How does a helical binder grip a surface rich in proline and oily side chains? Proline offers a ring to pack against but no backbone NH, so nonpolar fit must be combined with hydrogen bonds to exposed carbonyls and scattered polar groups. Here that surface belongs to an Ancylostoma SXP/RAL-2 family protein with an Ani s 5-like cation-binding domain, and the binder is a 73-residue, three-helix minibinder.

Target sequence: MSRHCGTLPFQELPPGFVEVLPEDVIMRLRAVHENPSLTAEQQHEQIDQIMTSLPDELVERLPQPPGFENLPQSTRDQLRSIHRDKSLNWRQRAEKIRAVFDALPPHLRPQMPPPPPQFRGGMFILNFP

Starting binder: MKKKEILEWLEELRDLNFRRFEEYSKKGNKGLAEMYLWMYEKIERILRNSEGKSAEELFAELERVFSQAFLAR

Predicted structure:
Amino acid sequence: MSRHCGTLPFQELPPGFVEVLPEDVIMRLRAVHENPSLTAEQQHEQIDQIMTSLPDELVERLPQPPGFENLPQSTRDQLRSIHRDKSLNWRQRAEKIRAVFDALPPHLRPQMPPPPPQFRGGMFILNFP
Amino acid sequence: MKKKEILEWLEELRDLNFRRFEEYSKKGNKGLAEMYLWMYEKIERILRNSEGKSAEELFAELERVFSQAFLAR
Repeated sequence: MSRHCGTLPFQELPPGFVEVLPEDVIMRLRAVHENPSLTAEQQHEQIDQIMTSLPDELVERLPQPPGFENLPQSTRDQLRSIHRDKSLNWRQRAEKIRAVFDALPPHLRPQMPPPPPQFRGGMFILNFP
Repeated sequence: MKKKEILEWLEELRDLNFRRFEEYSKKGNKGLAEMYLWMYEKIERILRNSEGKSAEELFAELERVFSQAFLAR
């Protein structure tokens, strides 16, 4: 008898994603997230490939990431262009996104406490000052 | 790496997301409020389950939460 079904659900996707994404896409994203054989870099690349394969109209219906609501519109347009550029791999995309945030004056960047210094250069997409 | 430093940072981040949840709830922006509550709950779970984990493991767990929020759009 299976007993794991009665636990409060662990939400693996942000709210609003299951209403927008097709079920097969959700299952592919979940499979990447749950695959213990992937390195963090491999996981990022596979998620990147899934998301860039989706039609623009579908992606535009997804909720905004936390902290994006206060970015200048020109910055949001730059980020959208980078996220939708199919000629980039995950690492190239991450580098371009980092450059966009580095070019912002600090008061316009997403306002979050900076991570401890030893983690500021990692794969964390938002290397806050 | 001191585990205390990352725990303190996680607590600050958790509290920030809860304050943003409250702010957007008051403004009637349900979509953003739900996003910030989701972030709060994920970080709170990391903190609740932090015993026995290294600073590096805790940071990796947070990176996965942010990756889901930022790259899955």

Every structure and binding outcome here is a computed prediction, and none comes from an assay. Each design is compared with the baseline, the best binder so far. Mutations and numbered positions refer to the binder; residues named like Pro65 belong to the target unless marked as the binder's.

## E63Q and R73L

The binder's Glu63 hydrogen-bonds to the backbone of Met123 and Phe124, and its terminal Arg73 rests against Pro65 and His83. Do E63Q and R73L strengthen binding?

Yes, stronger binding is predicted, and this becomes the baseline. The glutamine finds no steady partner, while the leucine meets Pro65, Phe68, Leu79 and Ile97. That oily pocket probably suits leucine better than a charge.

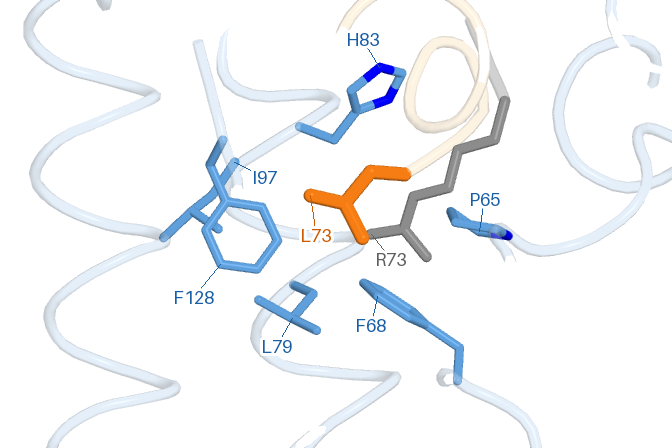
R73L near Pro65, Phe68, Leu79 and Ile97, with the old side chain gray, the new one orange and target residues blue. Here and below, any dashes link polar atoms that lie close in one sampled model; the text goes by what most predictions agree on, which may be fewer bonds.

## M1G and L71M

The binder's Met1 has no lasting contact; its Leu71, in the tail, touches Phe17 and Met51. After M1G and L71M, does it bind more or less avidly?

More avidly, the prediction suggests, and both are kept. Position 1 stays free, but the new methionine also reaches Pro14, Leu29 and Ile47, and its backbone hydrogen-bonds to His83. A longer, flexible chain plausibly fills this hydrophobic pocket better.

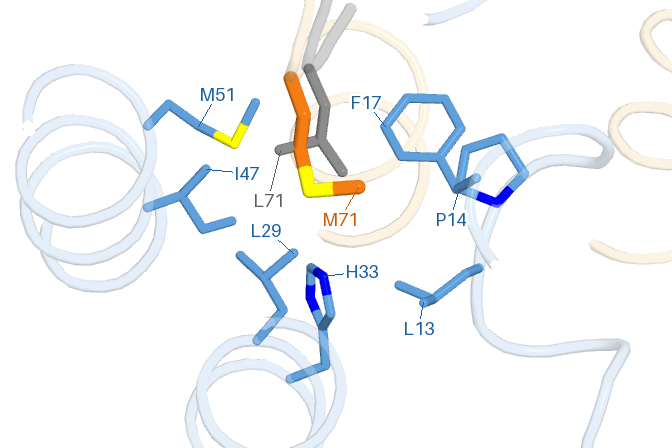
L71M among Pro14, Phe17, Leu29, Ile47 and Met51.

## A55L and A72E

The binder's Ala55, on helix 3, touches Phe119, and its Ala72 touches Phe17 and Leu62. Might A55L with A72E bind more poorly?

Yes, poorer binding is expected, so the baseline stands. The leucine loses Phe119, the glutamate keeps only Phe17, and neighbouring tail contacts loosen. A carboxylate may sit badly on this oily patch, though either mutation could be responsible.

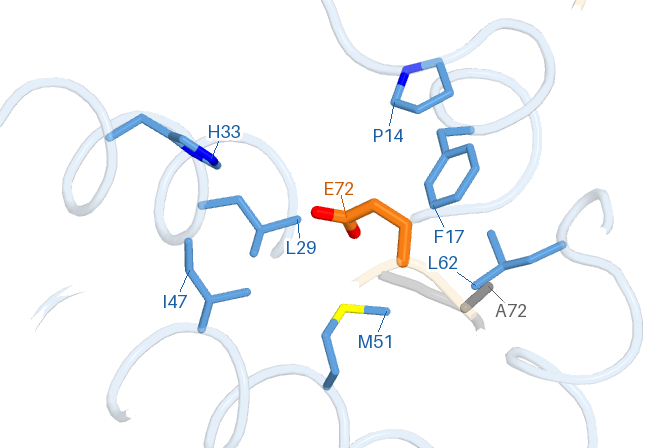
A72E beside Phe17 and Leu62.

## A55W and M71A

Position 55 lies against Phe119, and the binder's Met71 occupies the pocket around Phe17. Is it true that A55W and M71A leave binding unaffected?

No, predicted binding drops, and neither is kept. Tryptophan still touches Phe119, but alanine at 71 retains only Met51. The emptied pocket is the likelier cause.

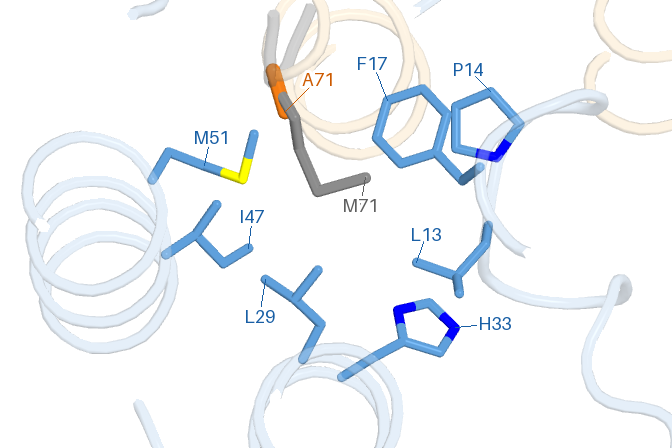
M71A with Phe17, Leu29, Ile47 and Met51.

## K2V, R64K and Q68M

The binder's Lys2 touches Gln118 and its Arg64 touches Gln43; its Gln68 contacts His33 and hydrogen-bonds to Glu12's backbone. Is the K2V, R64K, Q68M design predicted to bind more strongly?

No, it appears comparable, and the baseline stays. Valine adds Phe119, lysine adds Ala40 and a bond to Leu38's backbone, and methionine trades its predecessor's hydrogen bond for Phe10 and Leu13. The added contacts bring no evident gain.

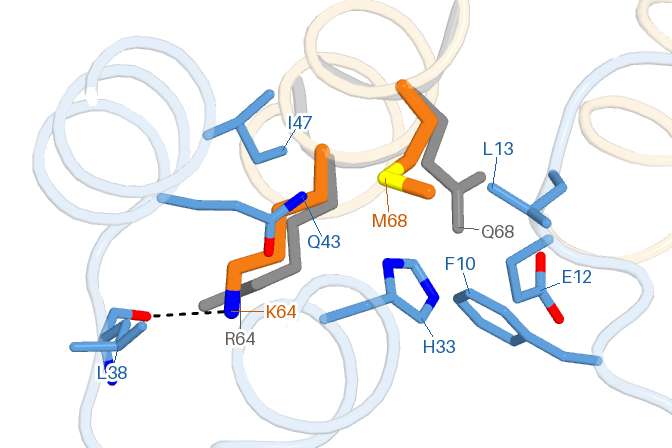
Q68M and R64K near Phe10, Leu13, His33, Leu38 and Gln43.

## K2E and F70Y

Position 2 touches Gln118, while the binder's Phe70, ending helix 3, lies against Pro65, Phe68 and Ile125. Is the effect of K2E and F70Y on affinity positive, negative or null?

Null, as modelled, so neither is adopted. Glutamate still touches Gln118, and tyrosine keeps the ring's partners while adding Pro66. The packing is probably too similar to matter.

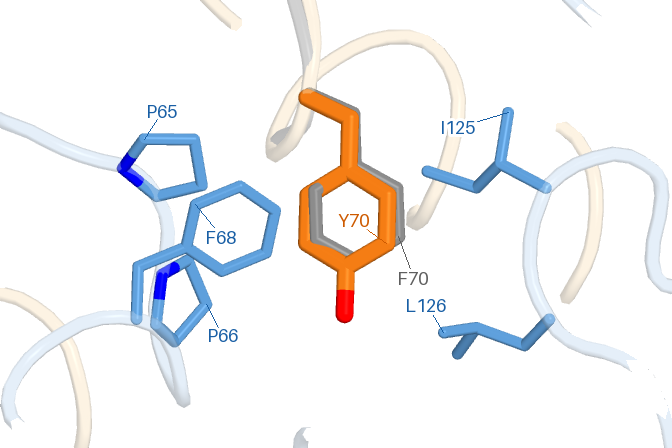
F70Y against Pro65, Pro66, Phe68 and Ile125.

## L13M and A69G

The binder's Leu13, on helix 1, meets Met112 and Pro113, and its Ala69 meets Pro66. Do L13M and A69G bring stronger binding?

No, computed binding weakens, and both are discarded. Methionine keeps the same partners, but glycine loses Pro66. Removing the methyl group may both leave a gap and loosen helix 3.

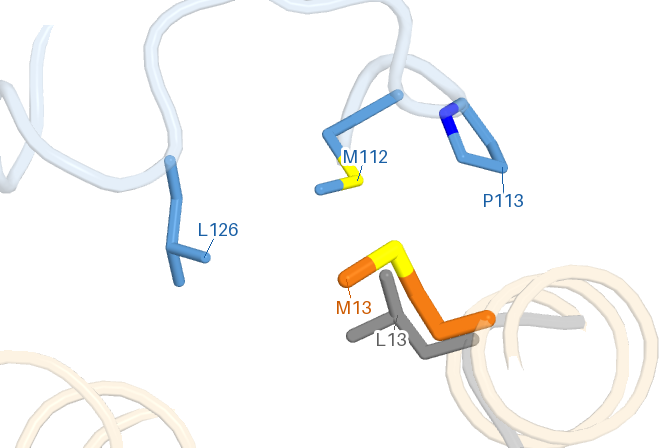
L13M beside Met112 and Pro113.

## R64K and F70Y

The binder's Arg64 still touches Gln43, and its Phe70 touches Pro65, Phe68 and Ile125. With R64K and F70Y together, is binding more or less avid?

More avid, by prediction, giving a new baseline. Lysine again reaches Leu38 and Ala40, and tyrosine now hydrogen-bonds to Pro66's backbone. Each appeared earlier in a neutral design, so they may work together, or the mutations accompanying them may have masked a benefit.

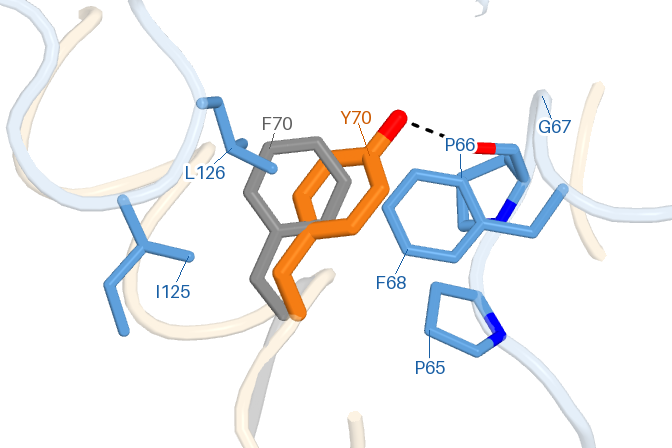
F70Y with Pro65, Pro66, Phe68 and Leu126.

## I6A and L32I

The binder's Ile6, on helix 1, covers Pro116 and Phe119; its Leu32, on helix 2, touches Glu69. Might I6A with L32I bind more poorly?

Yes, weaker binding is expected, and the baseline holds. Isoleucine at 32 keeps Glu69, but alanine at 6 has no steady contact, and the binder's Phe59 loses Gly122 and Met123. Position 6 seems to need hydrophobic bulk.

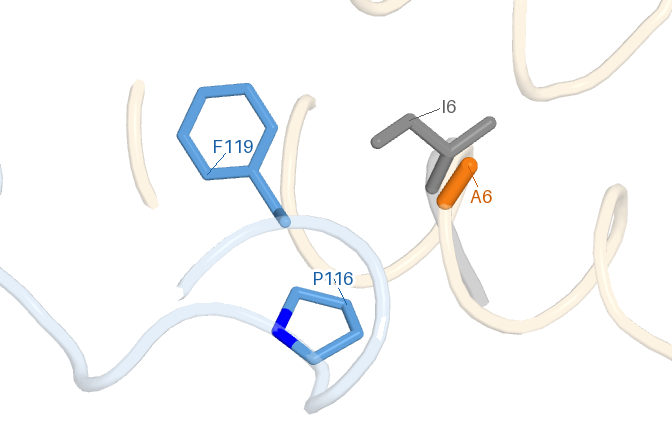
I6A near Pro116 and Phe119.

## E12H and Y24K

On helix 1, the binder's Glu12 grazes Pro113, and its Tyr24 touches and hydrogen-bonds to Glu69. Would E12H and Y24K leave binding unaffected?

Yes, essentially unaffected in the prediction, and the baseline remains. Histidine also only grazes Pro113, while lysine forms a salt bridge with Glu69. One polar link apparently substitutes for another.

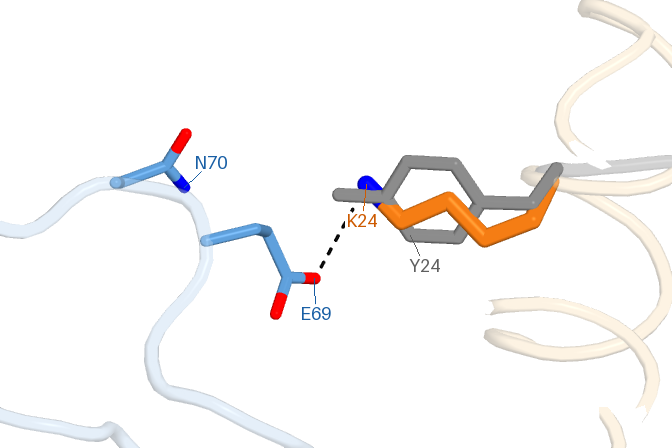
Y24K beside Glu69 and Asn70.

## Q68R and Y70A

The binder's Gln68 touches His33, and its Tyr70 lies against Pro65, Pro66, Phe68 and Leu126. Is the Q68R, Y70A design predicted to bind more strongly?

No, it appears far weaker and is set aside. Arginine merely brushes its neighbours, alanine touches only Ile125, and the binder's Lys64 loses its hydrogen bonds. Losing the aromatic ring probably matters, though the bulky new charge may contribute.

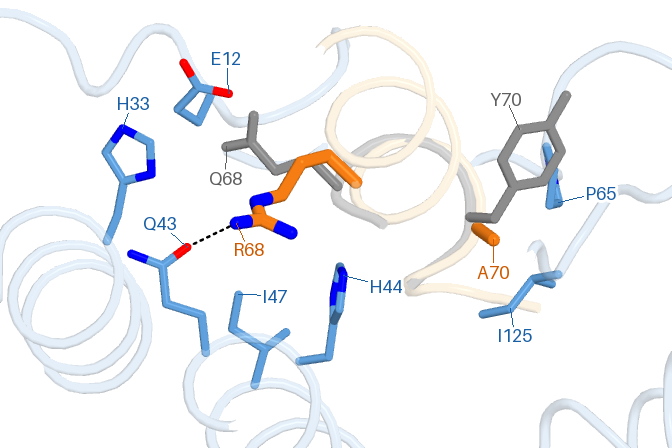
Q68R and Y70A near Glu12, His33, Pro65 and Ile125.

## A60E and S67A

Along helix 3, the binder's Ala60 scarcely reaches Ala40, and its Ser67 hydrogen-bonds to His44. Is the effect of A60E and S67A positive, negative or null?

Positive for predicted affinity, so both join the baseline. Glutamate lies against Thr39 and Ala40 and bonds to the latter's backbone; alanine touches His44 without a hydrogen bond. The added reach may help, as may alanine's preference for helices.

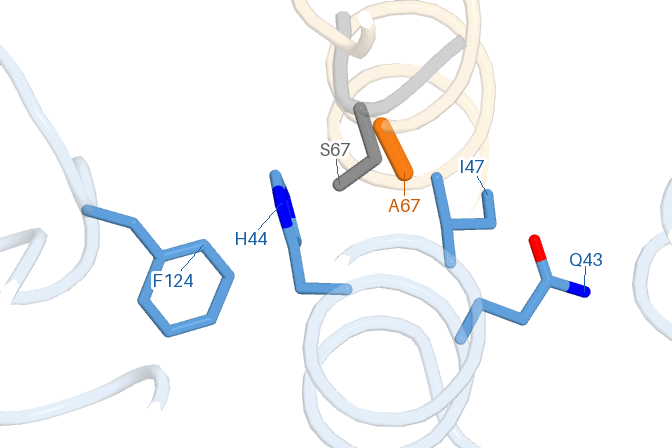
S67A with Gln43, His44 and Ile47.

## R20T and A69E

The binder's Arg20, on helix 1, hydrogen-bonds to Gln111's backbone, and its Ala69 rests on Pro66. Do R20T and A69E improve binding?

No, modelled binding weakens sharply, and neither survives. Threonine has no steady partner, glutamate only skims Pro66, and the binder's Tyr70 turns to Asp48 and Arg93. A lost anchor and a charge in a tight spot could both disturb the fit.

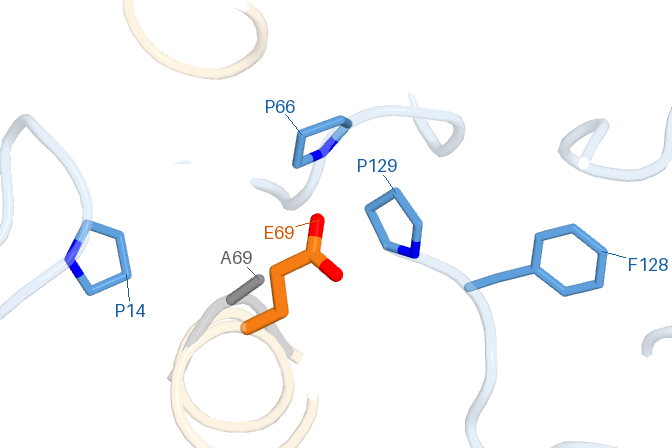
A69E near Pro14, Pro66 and Phe128.

## R20E and E60P

The binder's Arg20 and Glu60 hydrogen-bond to the backbones of Gln111 and Ala40, respectively. After R20E and E60P, is binding more or less avid?

Far less avid, the model indicates, so the baseline is unchanged. Glutamate at 20 sits near the like charge of Glu69, and proline makes no steady contact. Repulsion and a distorted helix 3 are both plausible causes.

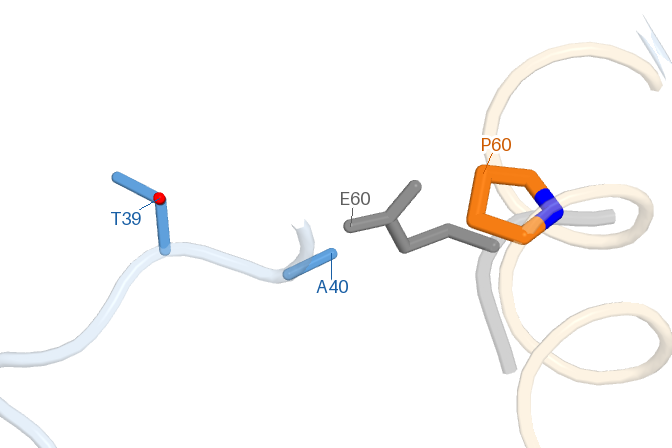
E60P beside Thr39 and Ala40.

## M35K, Q63L and Q68M

The binder's Met35, on helix 2, touches Pro14, Pro15, Pro63 and Pro66. Its Gln63 now contacts Phe124 and Gly122's backbone, and its Gln68 contacts His33 and Glu12's backbone. Might M35K, Q63L and Q68M bind more poorly?

No, better binding is expected, and all three carry forward. Lysine keeps Pro66 and hydrogen-bonds to Gln64's backbone, leucine spans Ala40 and Phe124, and methionine meets Phe10, Leu13 and His33. The binder's Lys42 also gains a salt bridge with Glu12. Greater nonpolar burial may help, but Q68M was earlier part of a neutral design, and no mutation earns sole credit.

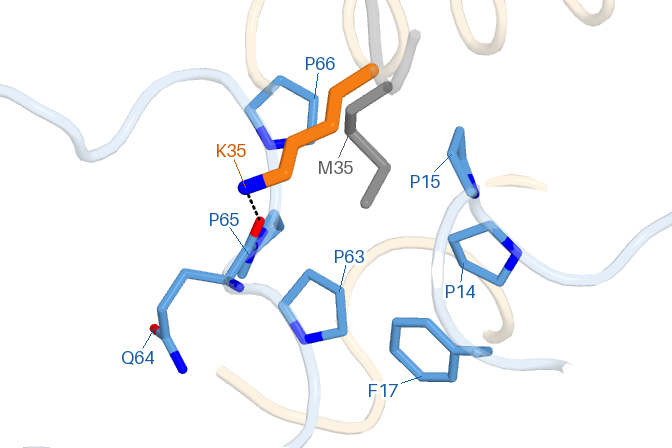
M35K with Pro14, Pro15, Gln64 and Pro66.

## W38Y and A67Y

The binder's Trp38, on helix 2, covers Leu13, Pro14 and Pro15 and hydrogen-bonds to Leu13's backbone; its Ala67 touches His44. Would W38Y and A67Y leave binding unaffected?

No, predicted binding falls steeply, and both are dropped. The complex cannot be placed reliably, so contacts offer no explanation. A smaller ring at 38 or crowding at 67 is only a guess.

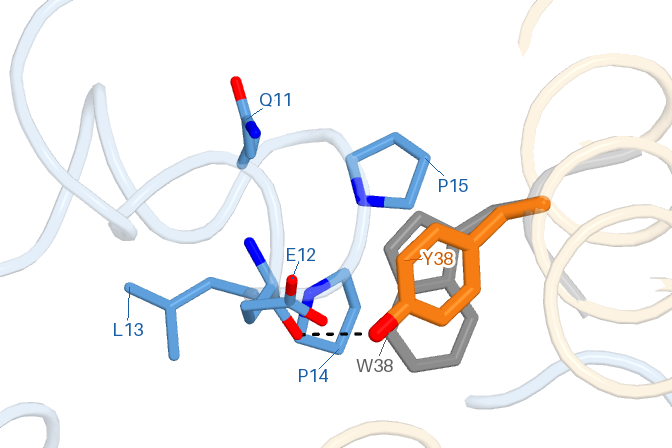
W38Y near Leu13, Pro14 and Pro15.

## E60Q and A72V

The binder's Glu60 contacts Thr39 and Ala40, and its Ala72 touches Phe17 and Leu62. Is the E60Q, A72V design predicted to bind more strongly?

No, it appears comparable, and the baseline stays. Glutamine keeps the bond to Ala40's backbone, suggesting that charge is dispensable there. Valine adds Pro65, but the binder's Leu73 loses it, perhaps an even trade.

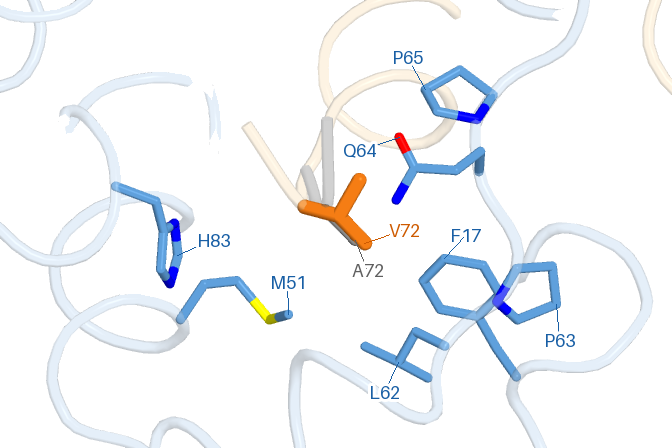
A72V among Phe17, Leu62, Pro65 and His83.

## The resulting binder

The best design is the baseline established by M35K, Q63L and Q68M. It has a confidently modelled interface and is predicted to bind far better than the start.

Its sequence: GKKKEILEWLEELRDLNFRRFEEYSKKGNKGLAEKYLWMYEKIERILRNSEGKSAEELFEELLKVFAMAYMAL

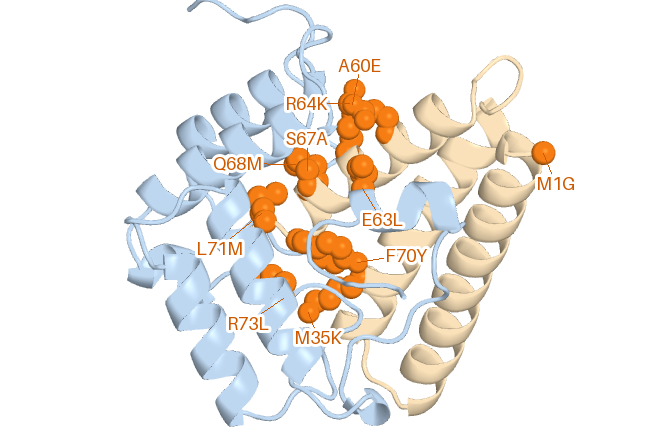
The whole final complex, with the target pale blue, the binder pale orange and side chains that differ from the start as orange spheres.

What does this target want? The predictions favor a hydrophobic end to the binder: methionine at 71 in the Phe17 pocket, leucine at 73 and an aromatic ring at 70 against Pro65 and Phe68, and a small nonpolar residue at 72. Along helix 3, they favor leucine at 63 and methionine at 68, alanine at 55, 67 and 69, glutamate or glutamine at 60, and lysine at 64.

Elsewhere, the binder's Ile6, Trp9 and Leu13 cover the stretch from Met112 to Phe119, and its Trp38 covers Leu13 to Pro15. Arginine at 20 and lysine at 35 supply hydrogen bonds to the target's backbone.

The predictions disfavor shrinking positions 6, 70 or 71, replacing the binder's Arg20 or Trp38, putting glutamate at 69 or 72, enlarging 55 or 67, and placing proline or glycine in helix 3. Because every design changes several residues at once, these preferences remain inferences.